User: The target is the N-terminal acetyltransferase NatA: MSVNIRCATTEDLLNIQHCNLQCLPENYQMKYYLYHALSWPQLSYVAEDEKGRIVGYVLAKMEEDCEDNPHGHITSLAVKRSHRRLGIAQKLMNQASRAMVECFGAKYVSLHVRRSNRAALNLYTSSLQFEVSEVEPKYYADGEDAYAMKRDLTSFHHEKALRDRAHKEGNVHTHLGRCCGDHS

The starting design is a 64-residue minibinder: GESETKALLRANMKELLEEFVEEYGEEFGVEFDENWTIEELKAYLPIILRYYFKENKHKDPFLQ

Backbone model:
Amino acid sequence: MSVNIRCATTEDLLNIQHCNLQCLPENYQMKYYLYHALSWPQLSYVAEDEKGRIVGYVLAKMEEDCEDNPHGHITSLAVKRSHRRLGIAQKLMNQASRAMVECFGAKYVSLHVRRSNRAALNLYTSSLQFEVSEVEPKYYADGEDAYAMKRDLTSFHHEKALRDRAHKEGNVHTHLGRCCGDHS
Amino acid sequence: GESETKALLRANMKELLEEFVEEYGEEFGVEFDENWTIEELKAYLPIILRYYFKENKHKDPFLQ
């Protein structure tokens, strides 16, 4: 089963919304997808199968008015049931996080997750180095609490610094995609 | 297909711009131009959407 991960474009948004509606109870109007894609074109990613169909996505943004402590936020992450447990969610999240550092200098990334979502909690803590920062009562529309979680992005800053130093000291060419990220 | 997807995207972008002009157009001196290209819409909308979501931060962004 072959899956390709690439930066999302505005042409993907209707299919991203469709994927969101199939996977999650937290759904958004198209204007919120446009807000992400137009304001932070570098930060959202899709996973597509061999036929170009979207099987997963991450929707991400930078939080505004925090110039001294820039940080990102993961608005939504989903992988269709047919493609779960293949590391796709982890790849999507790492691409968004790397782009937040490289394009915006993000110090950390935050998200909210349903207190009852054990699979997502395990992914975030065990595979992605998020930590619970707060419990937000009745965060979701149906009254469920959320864990607010944060991930320190220092490792991606170190990775970028090594790449930048190597480029300055030699003719090292990085492959820059449309989304300004070096995905290695 | 693809041309239908672009048409729907364009329609969504135009609807958002119309809503903004109706609500804030007098304040910002902005007039809706039905002939804007998709590239002009993409350049203009980030400013509008930031204003919309920042000024309406008490609204839940989830689909109602």
């Amino acid at each position: 089963m072959s899956v390709n991960i690439r930066c999302a474009t505005t042409e993907d948004l209707l299919n991203i919304q469709h994927c969101n509606l199939q996977c999650l109870p937290e759904n958004y109007q198209m204007k919120y997808y446009l807000y992400h894609a137009l304001s932070w074109p570098q930060l959202s990613y899709v996973a597509e199968d061999e036929k170009g169909r979207i099987v997963g996505y991450v929707l991400a943004k930078m939080e505004e008015d925090c110039e001294d402590n820039p940080h990102g936020h993961i608005t939504s992450l989903a992988v269709k049931r047919s493609h779960r447990r293949l590391g796709i969610a982890q790849k999507l999240m790492n691409q968004a996080s790397r782009a937040m550092v490289e394009c915006f200098g993000a110090k950390y990334v935050s998200l909210h997750v349903r207190r009852s979502n054990r699979a997502a909690l395990n992914l975030y803590t065990s595979s992605l180095q998020f930590e619970v920062s707060e419990v937000e009562p009745k965060y979701y529309a149906d009254g469920e609490d959320a864990y607010a979680m944060k991930r320190d992005l220092t490792s991606f800053h170190h990775e970028k610094a090594l790449r930048d130093r190597a480029h300055k000291e030699g003719n090292v060419h990085t492959h820059l995609g449309r989304c300004c990220g070096d995905h290695s | 297909g693809e041309s239908e997807t672009k048409a729907l995207l364009r329609a969504n972008m135009k609807e958002l711009l119309e809503e903004f002009v109706e609500e804030y157009g007098e304040e910002f001196g902005v007039e809706f131009d039905e002939n804007w290209t998709i590239e002009e819409l993409k350049a203009y909308l980030p400013i509008i959407l930031r204003y919309y979501f920042k000024e309406n931060k008490h609204k839940d962004p989830f689909l109602q």

How does it sit?

Model: All structures and outcomes here are computed, not measured. The binder's first helix lies against target Thr10, Leu14, Met30, Lys31 and Leu34. Its second follows the target helix bearing Lys31, Tyr32, Leu34, Tyr35 and Leu38, and its tail runs along the target loop from Glu26 to Gln29. Each mutant is compared with the parent sequence, the best design so far.

User: What does Lys54→Arg + Pro61→Ile do?

Model: Lys54 grazes target Glu64, and Pro61 rests on target Tyr32. The mutant ranks about the same, so the parent stays. The pose shifts, Arg54 forms a salt bridge with Glu64, and Ile61 touches target Tyr28 and Tyr32 while hydrogen-bonding to the target's Gln29 backbone. These added contacts bring no net gain.

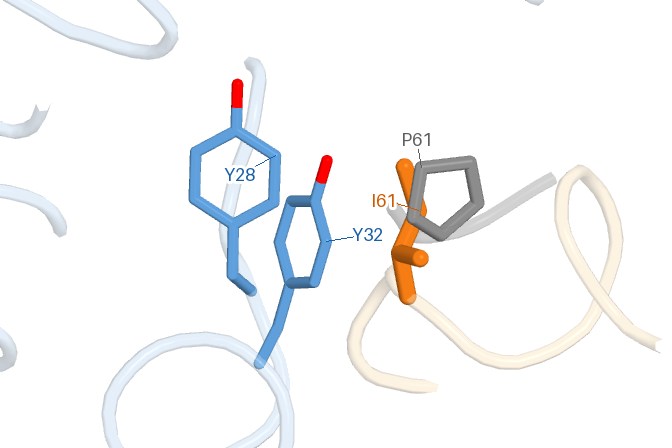
Pro61→Ile near target Tyr28 and Tyr32, with the old side chain gray, the new one orange and target residues blue. Here and below, any dashes link polar atoms that lie close in one sampled model; the text goes by what most predictions agree on, which may be fewer bonds.

User: And Leu45→Pro?

Model: Leu45, in the second helix, leans against target Leu38. Predicted affinity is far lower, and no reliable placement emerges. Proline lacks the amide hydrogen a helix needs, so it probably distorts this one.

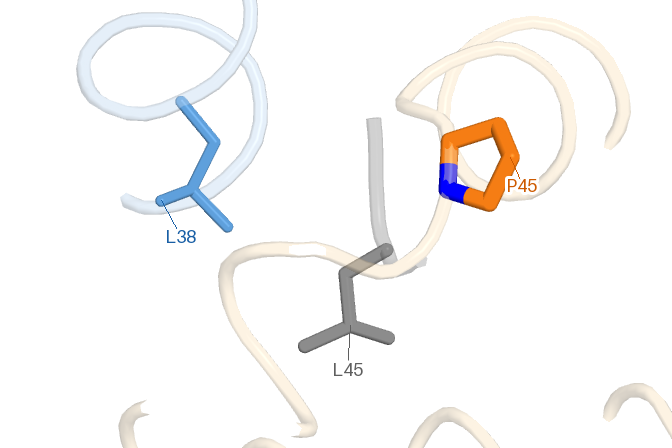
Leu45→Pro laid onto the parent's pose, beside target Leu38.

User: What about Leu16→Phe + Pro61→Lys?

Model: Leu16 touches target Lys31, and Pro61 target Tyr32. This pair is predicted to improve binding and becomes the parent sequence. Both contacts persist, and the backbones of binder residues 60 to 62 now hydrogen-bond to target Gln29. Replacing proline frees an amide for bonding, but Ile61 bonded there too without a gain, so neither substitution can claim the credit.

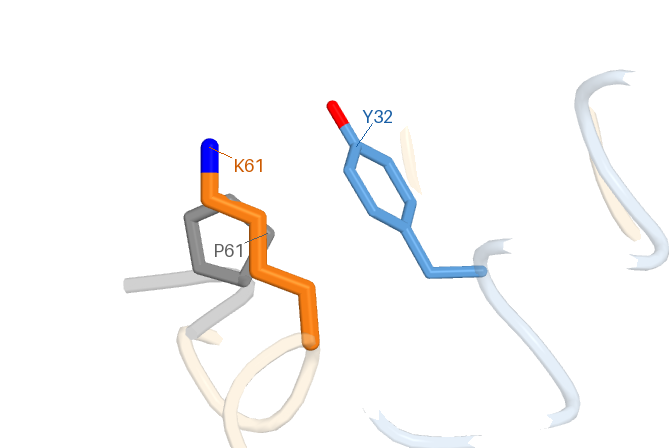
Pro61→Lys beside target Tyr32.

User: How does Leu8→Ile fare?

Model: Leu8, in the first helix, meets target Leu14. Predicted affinity is essentially unchanged, and Leu8 stays. Isoleucine makes the same contact, so either hydrophobic shape seems to fit this pose.

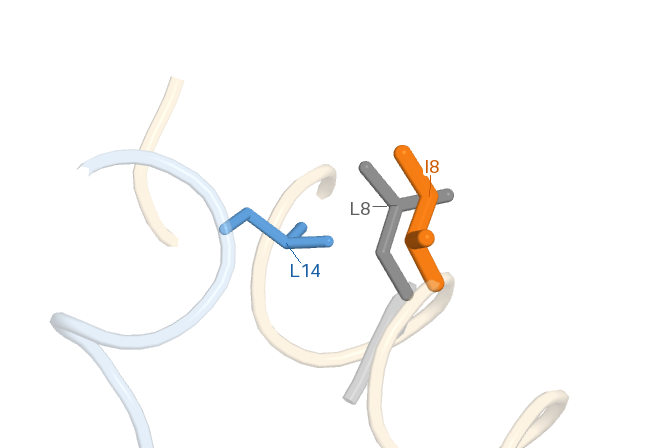
Leu8→Ile beside target Leu14.

User: And Leu49→Pro?

Model: Leu49 nestles among target Lys31, Leu34 and Tyr35. The mutant ranks far worse, with no dependable pose. Proline likely disrupts the helix while removing a central hydrophobic contact.

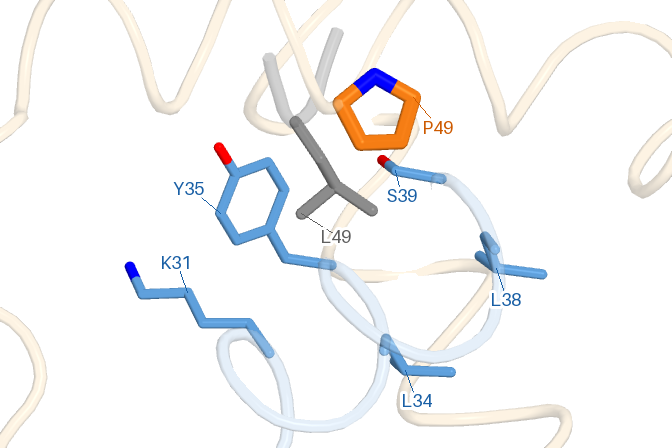
Leu49→Pro with target Lys31, Leu34, Tyr35, Leu38 and Ser39.

User: What happens with Glu19→Gln + Leu49→Asp?

Model: Glu19 forms a salt bridge with target Lys31, next to the patch Leu49 covers. Together the substitutions are predicted to destabilize the complex greatly, leaving the binder's position uncertain. Burying aspartate against hydrophobic residues is a plausible cause, though the loss of Glu19's charge could contribute.

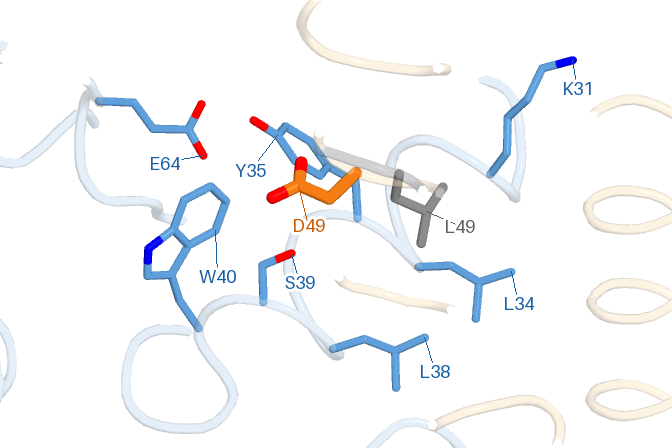
Leu49→Asp laid onto the parent's pose, with target Lys31, Leu34, Tyr35, Leu38, Ser39, Trp40 and Glu64.

User: What about Pro46→Lys?

Model: Pro46 sits in the second helix against target Leu38. The mutant ranks better and is carried forward. Lysine keeps that contact and probably makes a more regular helix. Binder Glu19 loses its salt bridge to target Lys31, which suggests that bridge is dispensable.

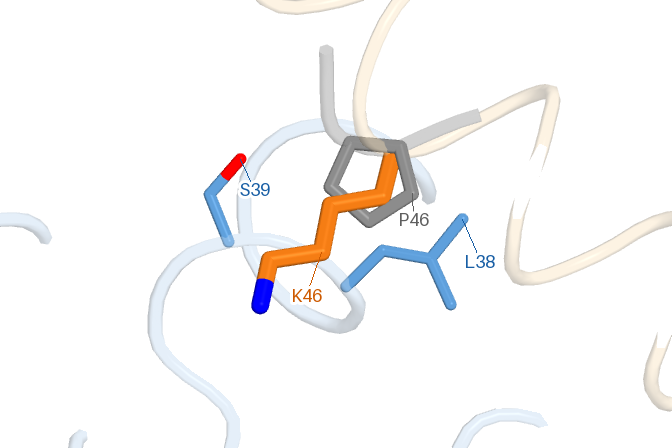
Pro46→Lys near target Leu38 and Ser39.

User: And Lys46→Ala?

Model: Lys46 lies against target Leu38. Predicted affinity is higher with alanine, giving a new parent sequence. Ala46 still touches Leu38, and a small, helix-favoring side chain may suit this spot better than a long, charged one. Elsewhere, binder Glu2 gains hydrogen bonds to target Asn15 and the backbone of target Ile54, while binder Lys54 loses a salt bridge to target Asp65.

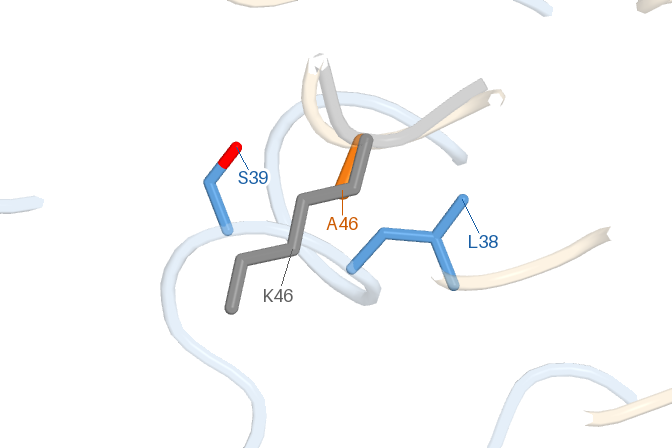
Lys46→Ala near target Leu38 and Ser39.

User: What does Leu8→Ile + Arg10→Thr do?

Model: Leu8 now has no lasting hold on the target, while Arg10 forms a salt bridge with target Glu11. The pair is predicted to impair binding and is dropped. Ile8 reaches target Leu14, but Thr10 loses touch, and binder Glu2 leaves target Asn15 and Arg53. The lost charge pair may matter, as may placing two beta-branched residues in a helix.

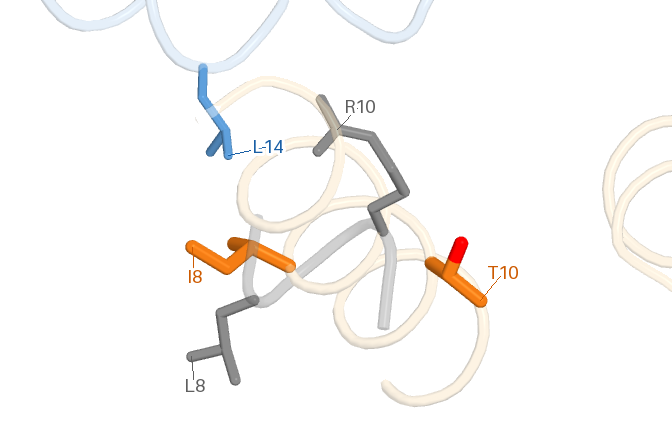
Arg10→Thr and Leu8→Ile near target Leu14, with the old binder laid onto the new pose.

User: And Trp36→Ile?

Model: Trp36 lies in the loop between the binder's helices, off the interface. The mutant ranks worse. Ile36 makes no contact either, yet the first helix trades Glu2's contacts for others at target Thr10, Leu14 and Met30. Tryptophan may help position that helix from within the binder.

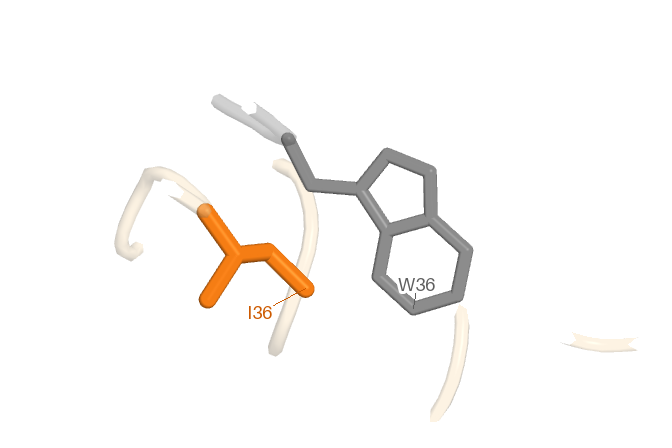
Trp36→Ile, with no target residue close enough to draw.

User: What about Glu34→Pro + Phe62→Tyr?

Model: Glu34 is a loop residue clear of the target. Phe62 touches target Glu26 and Tyr28, and its backbone bonds to target Gln29. The pair is predicted to stabilize the complex and is kept. Tyr62 preserves those contacts, Pro34 adds none, and binder Lys6 now meets target Glu11. Proline might stiffen the loop, and tyrosine might suit a partly polar surface, but their effects cannot be separated.

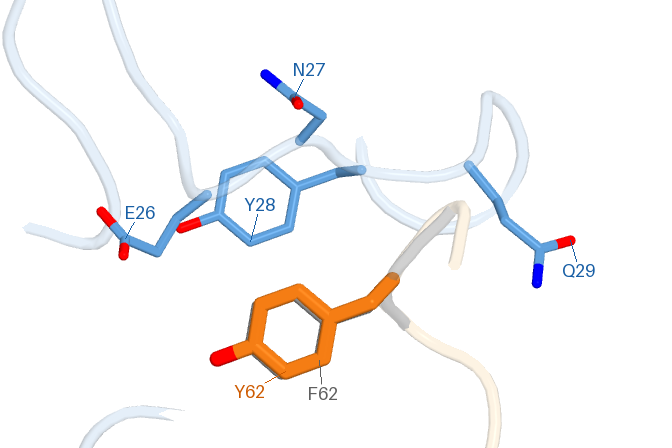
Phe62→Tyr with target Glu26, Asn27, Tyr28 and Gln29.

User: How does Leu8→Ile fare in this parent?

Model: Leu8 makes no consistent target contact here. The mutant ranks far worse. Ile8 makes none either, while binder Glu2 loses its hydrogen bond to target Asn15 and binder Phe16 leaves target Leu34. The same substitution was neutral earlier, so its cost seems to depend on how the first helix sits.

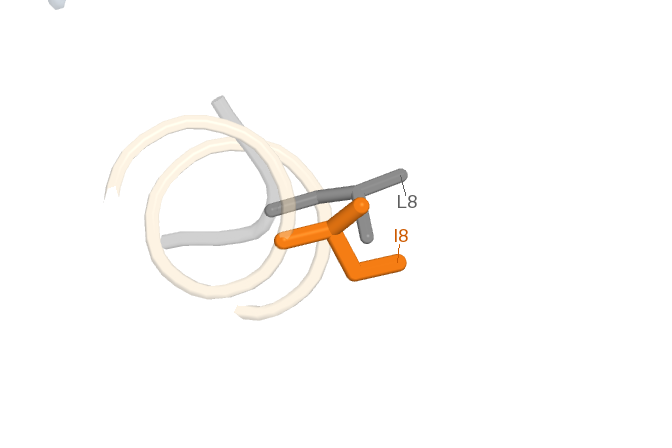
Leu8→Ile, with no target residue near enough to show.

User: And Glu2→Asp + Arg50→Lys?

Model: Glu2 engages target Asn15, Arg53 and Ile54 and forms a salt bridge with target Lys80. Arg50 lies along target Tyr35 and Ser39 and pairs with target Glu64. Predicted affinity is far lower. Asp2 disengages, and Lys50 only brushes Tyr35 and Glu64. Both keep their charge, so reach and shape probably matter, though either substitution could dominate.

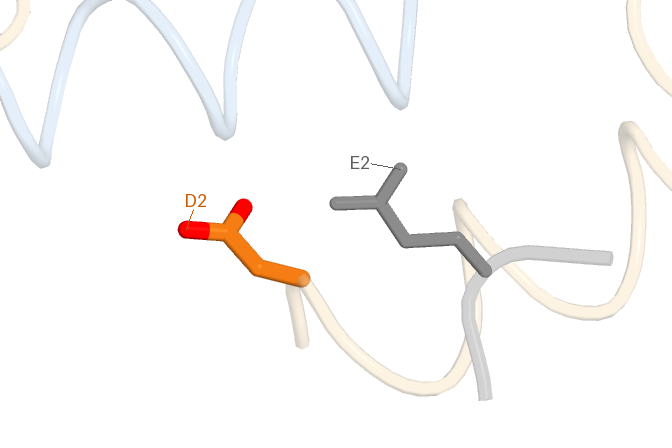
Glu2→Asp, with the old binder laid onto the new pose and no target residue within drawing range.

User: What does Phe28→Val do?

Model: Phe28 sits in the binder's connecting loop, away from the target. Valine is predicted to impair binding severely. It also stays off the interface, but binder Glu2 loses target Asn15 and Arg53. The large ring may support the binder's own fold.

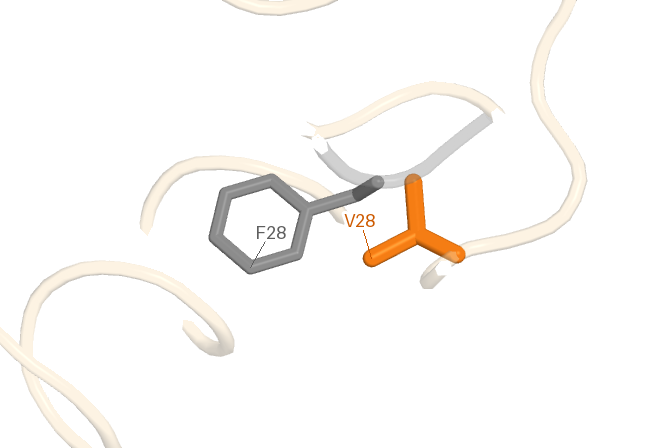
Phe28→Val, with no target residue close enough to draw.

User: What about Asn12→Ile?

Model: Asn12, in the first helix, no longer holds the target Met30 contact it had at the start. The mutant ranks far worse. Ile12 skims target Leu14 and Met30, and binder Leu8 and Met13 gain hydrophobic contacts, but Glu2 lets go of target Asn15 and Arg53. Isoleucine may draw the helix into a less favorable position.

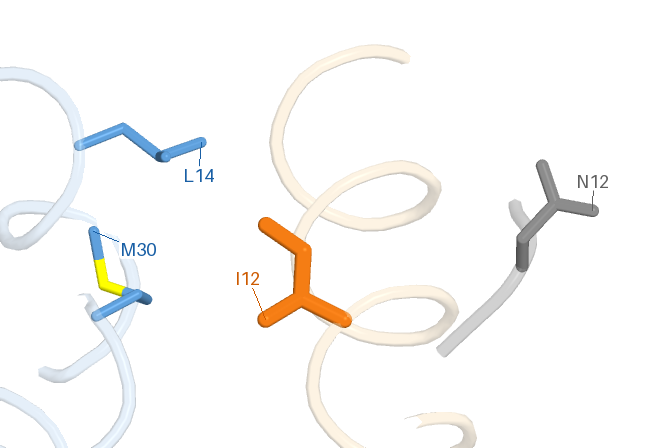
Asn12→Ile near target Leu14 and Met30, with the old binder laid onto the new pose.

User: And Leu9→Ile + His58→Asp?

Model: Leu9 rests against target Glu11 and Leu14, while His58, in the tail, has no regular partner. Predicted affinity is lower, so the parent stays. Ile9 keeps both contacts, Asp58 makes none, and binder Phe16 slips off target Leu34. These small differences do not clearly explain the decline.

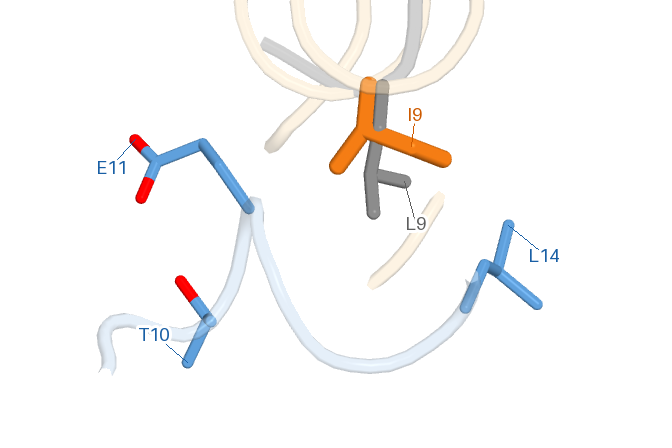
Leu9→Ile with target Thr10, Glu11 and Leu14.

User: What happens with Asn12→Ile + Phe32→Tyr?

Model: Neither Asn12 nor the binder's loop residue Phe32 holds the target. This mutant is predicted to destabilize the complex greatly. Ile12 settles against target Met30, the new tyrosine stays clear, and binder Glu2 again leaves target Asn15 and Arg53. Since Asn12→Ile alone also ranks far worse, it is likely enough to explain this.

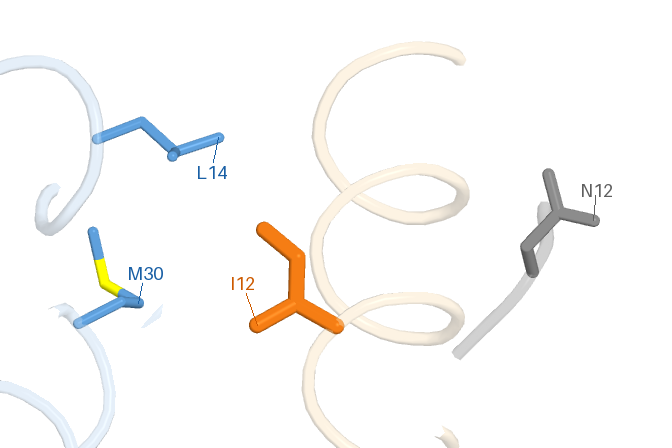
Asn12→Ile beside target Leu14 and Met30, with the old binder laid onto the new pose.

User: And Tyr52→Glu?

Model: Tyr52, in the second helix, lies against target Lys31. The mutant ranks far worse. Glu52 forms a salt bridge with Lys31, but binder Glu2 loses target Asn15 and Arg53. An aromatic ring covering the lysine's hydrocarbon stem appears more valuable than a charge pair at its tip.

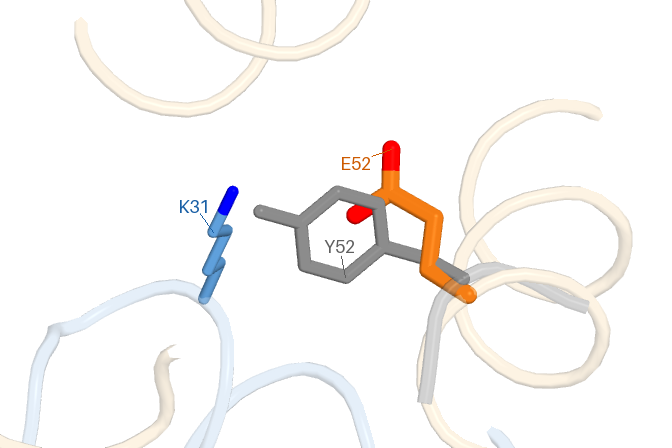
Tyr52→Glu beside target Lys31.

User: Which design ranks best overall?

Model: The one carrying Leu16→Phe + Glu34→Pro + Pro46→Ala + Pro61→Lys + Phe62→Tyr. It ranks far better than the start, and its interface is predicted with confidence.

Its sequence is: GESETKALLRANMKEFLEEFVEEYGEEFGVEFDPNWTIEELKAYLAIILRYYFKENKHKDKYLQ

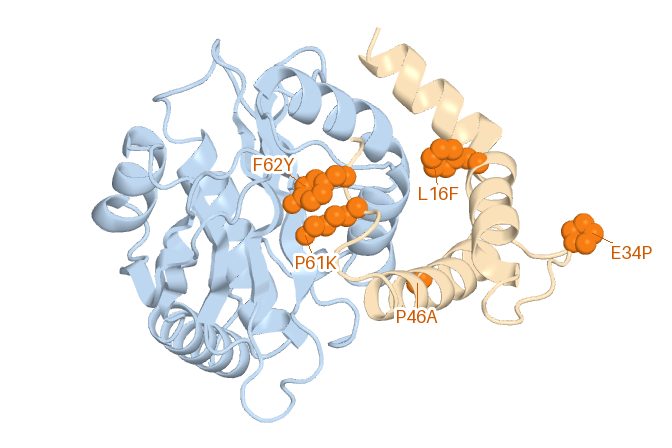
The final complex, with the target pale blue, the binder pale orange and side chains that differ from the start as orange spheres.

User: What does this target want from a binder?

Model: The predictions favor hydrophobic cover for the target helix from Met30 to Leu38. Binder Leu45, a small Ala46 and Leu49 meet target Leu34, Tyr35 and Leu38, while aromatic residues at binder positions 16, 20, 24, 52 and 53 surround target Met30, Lys31 and Tyr32. In the tail, they favor backbone hydrogen bonds to target Asn27 and Gln29, with an aromatic residue at binder position 62.

Long charged side chains suit the edges: binder Glu2 near target Asn15 and Lys80, Arg10 near target Glu11, and Arg50 near target Glu64, although each was changed only alongside another residue.

The predictions disfavor proline at binder positions 45, 46 and 49, acidic residues at 49 and 52, and isoleucine at 12 or, in the final pose, at 8. They also favor keeping binder Phe28 and Trp36 large, even though neither holds the target directly.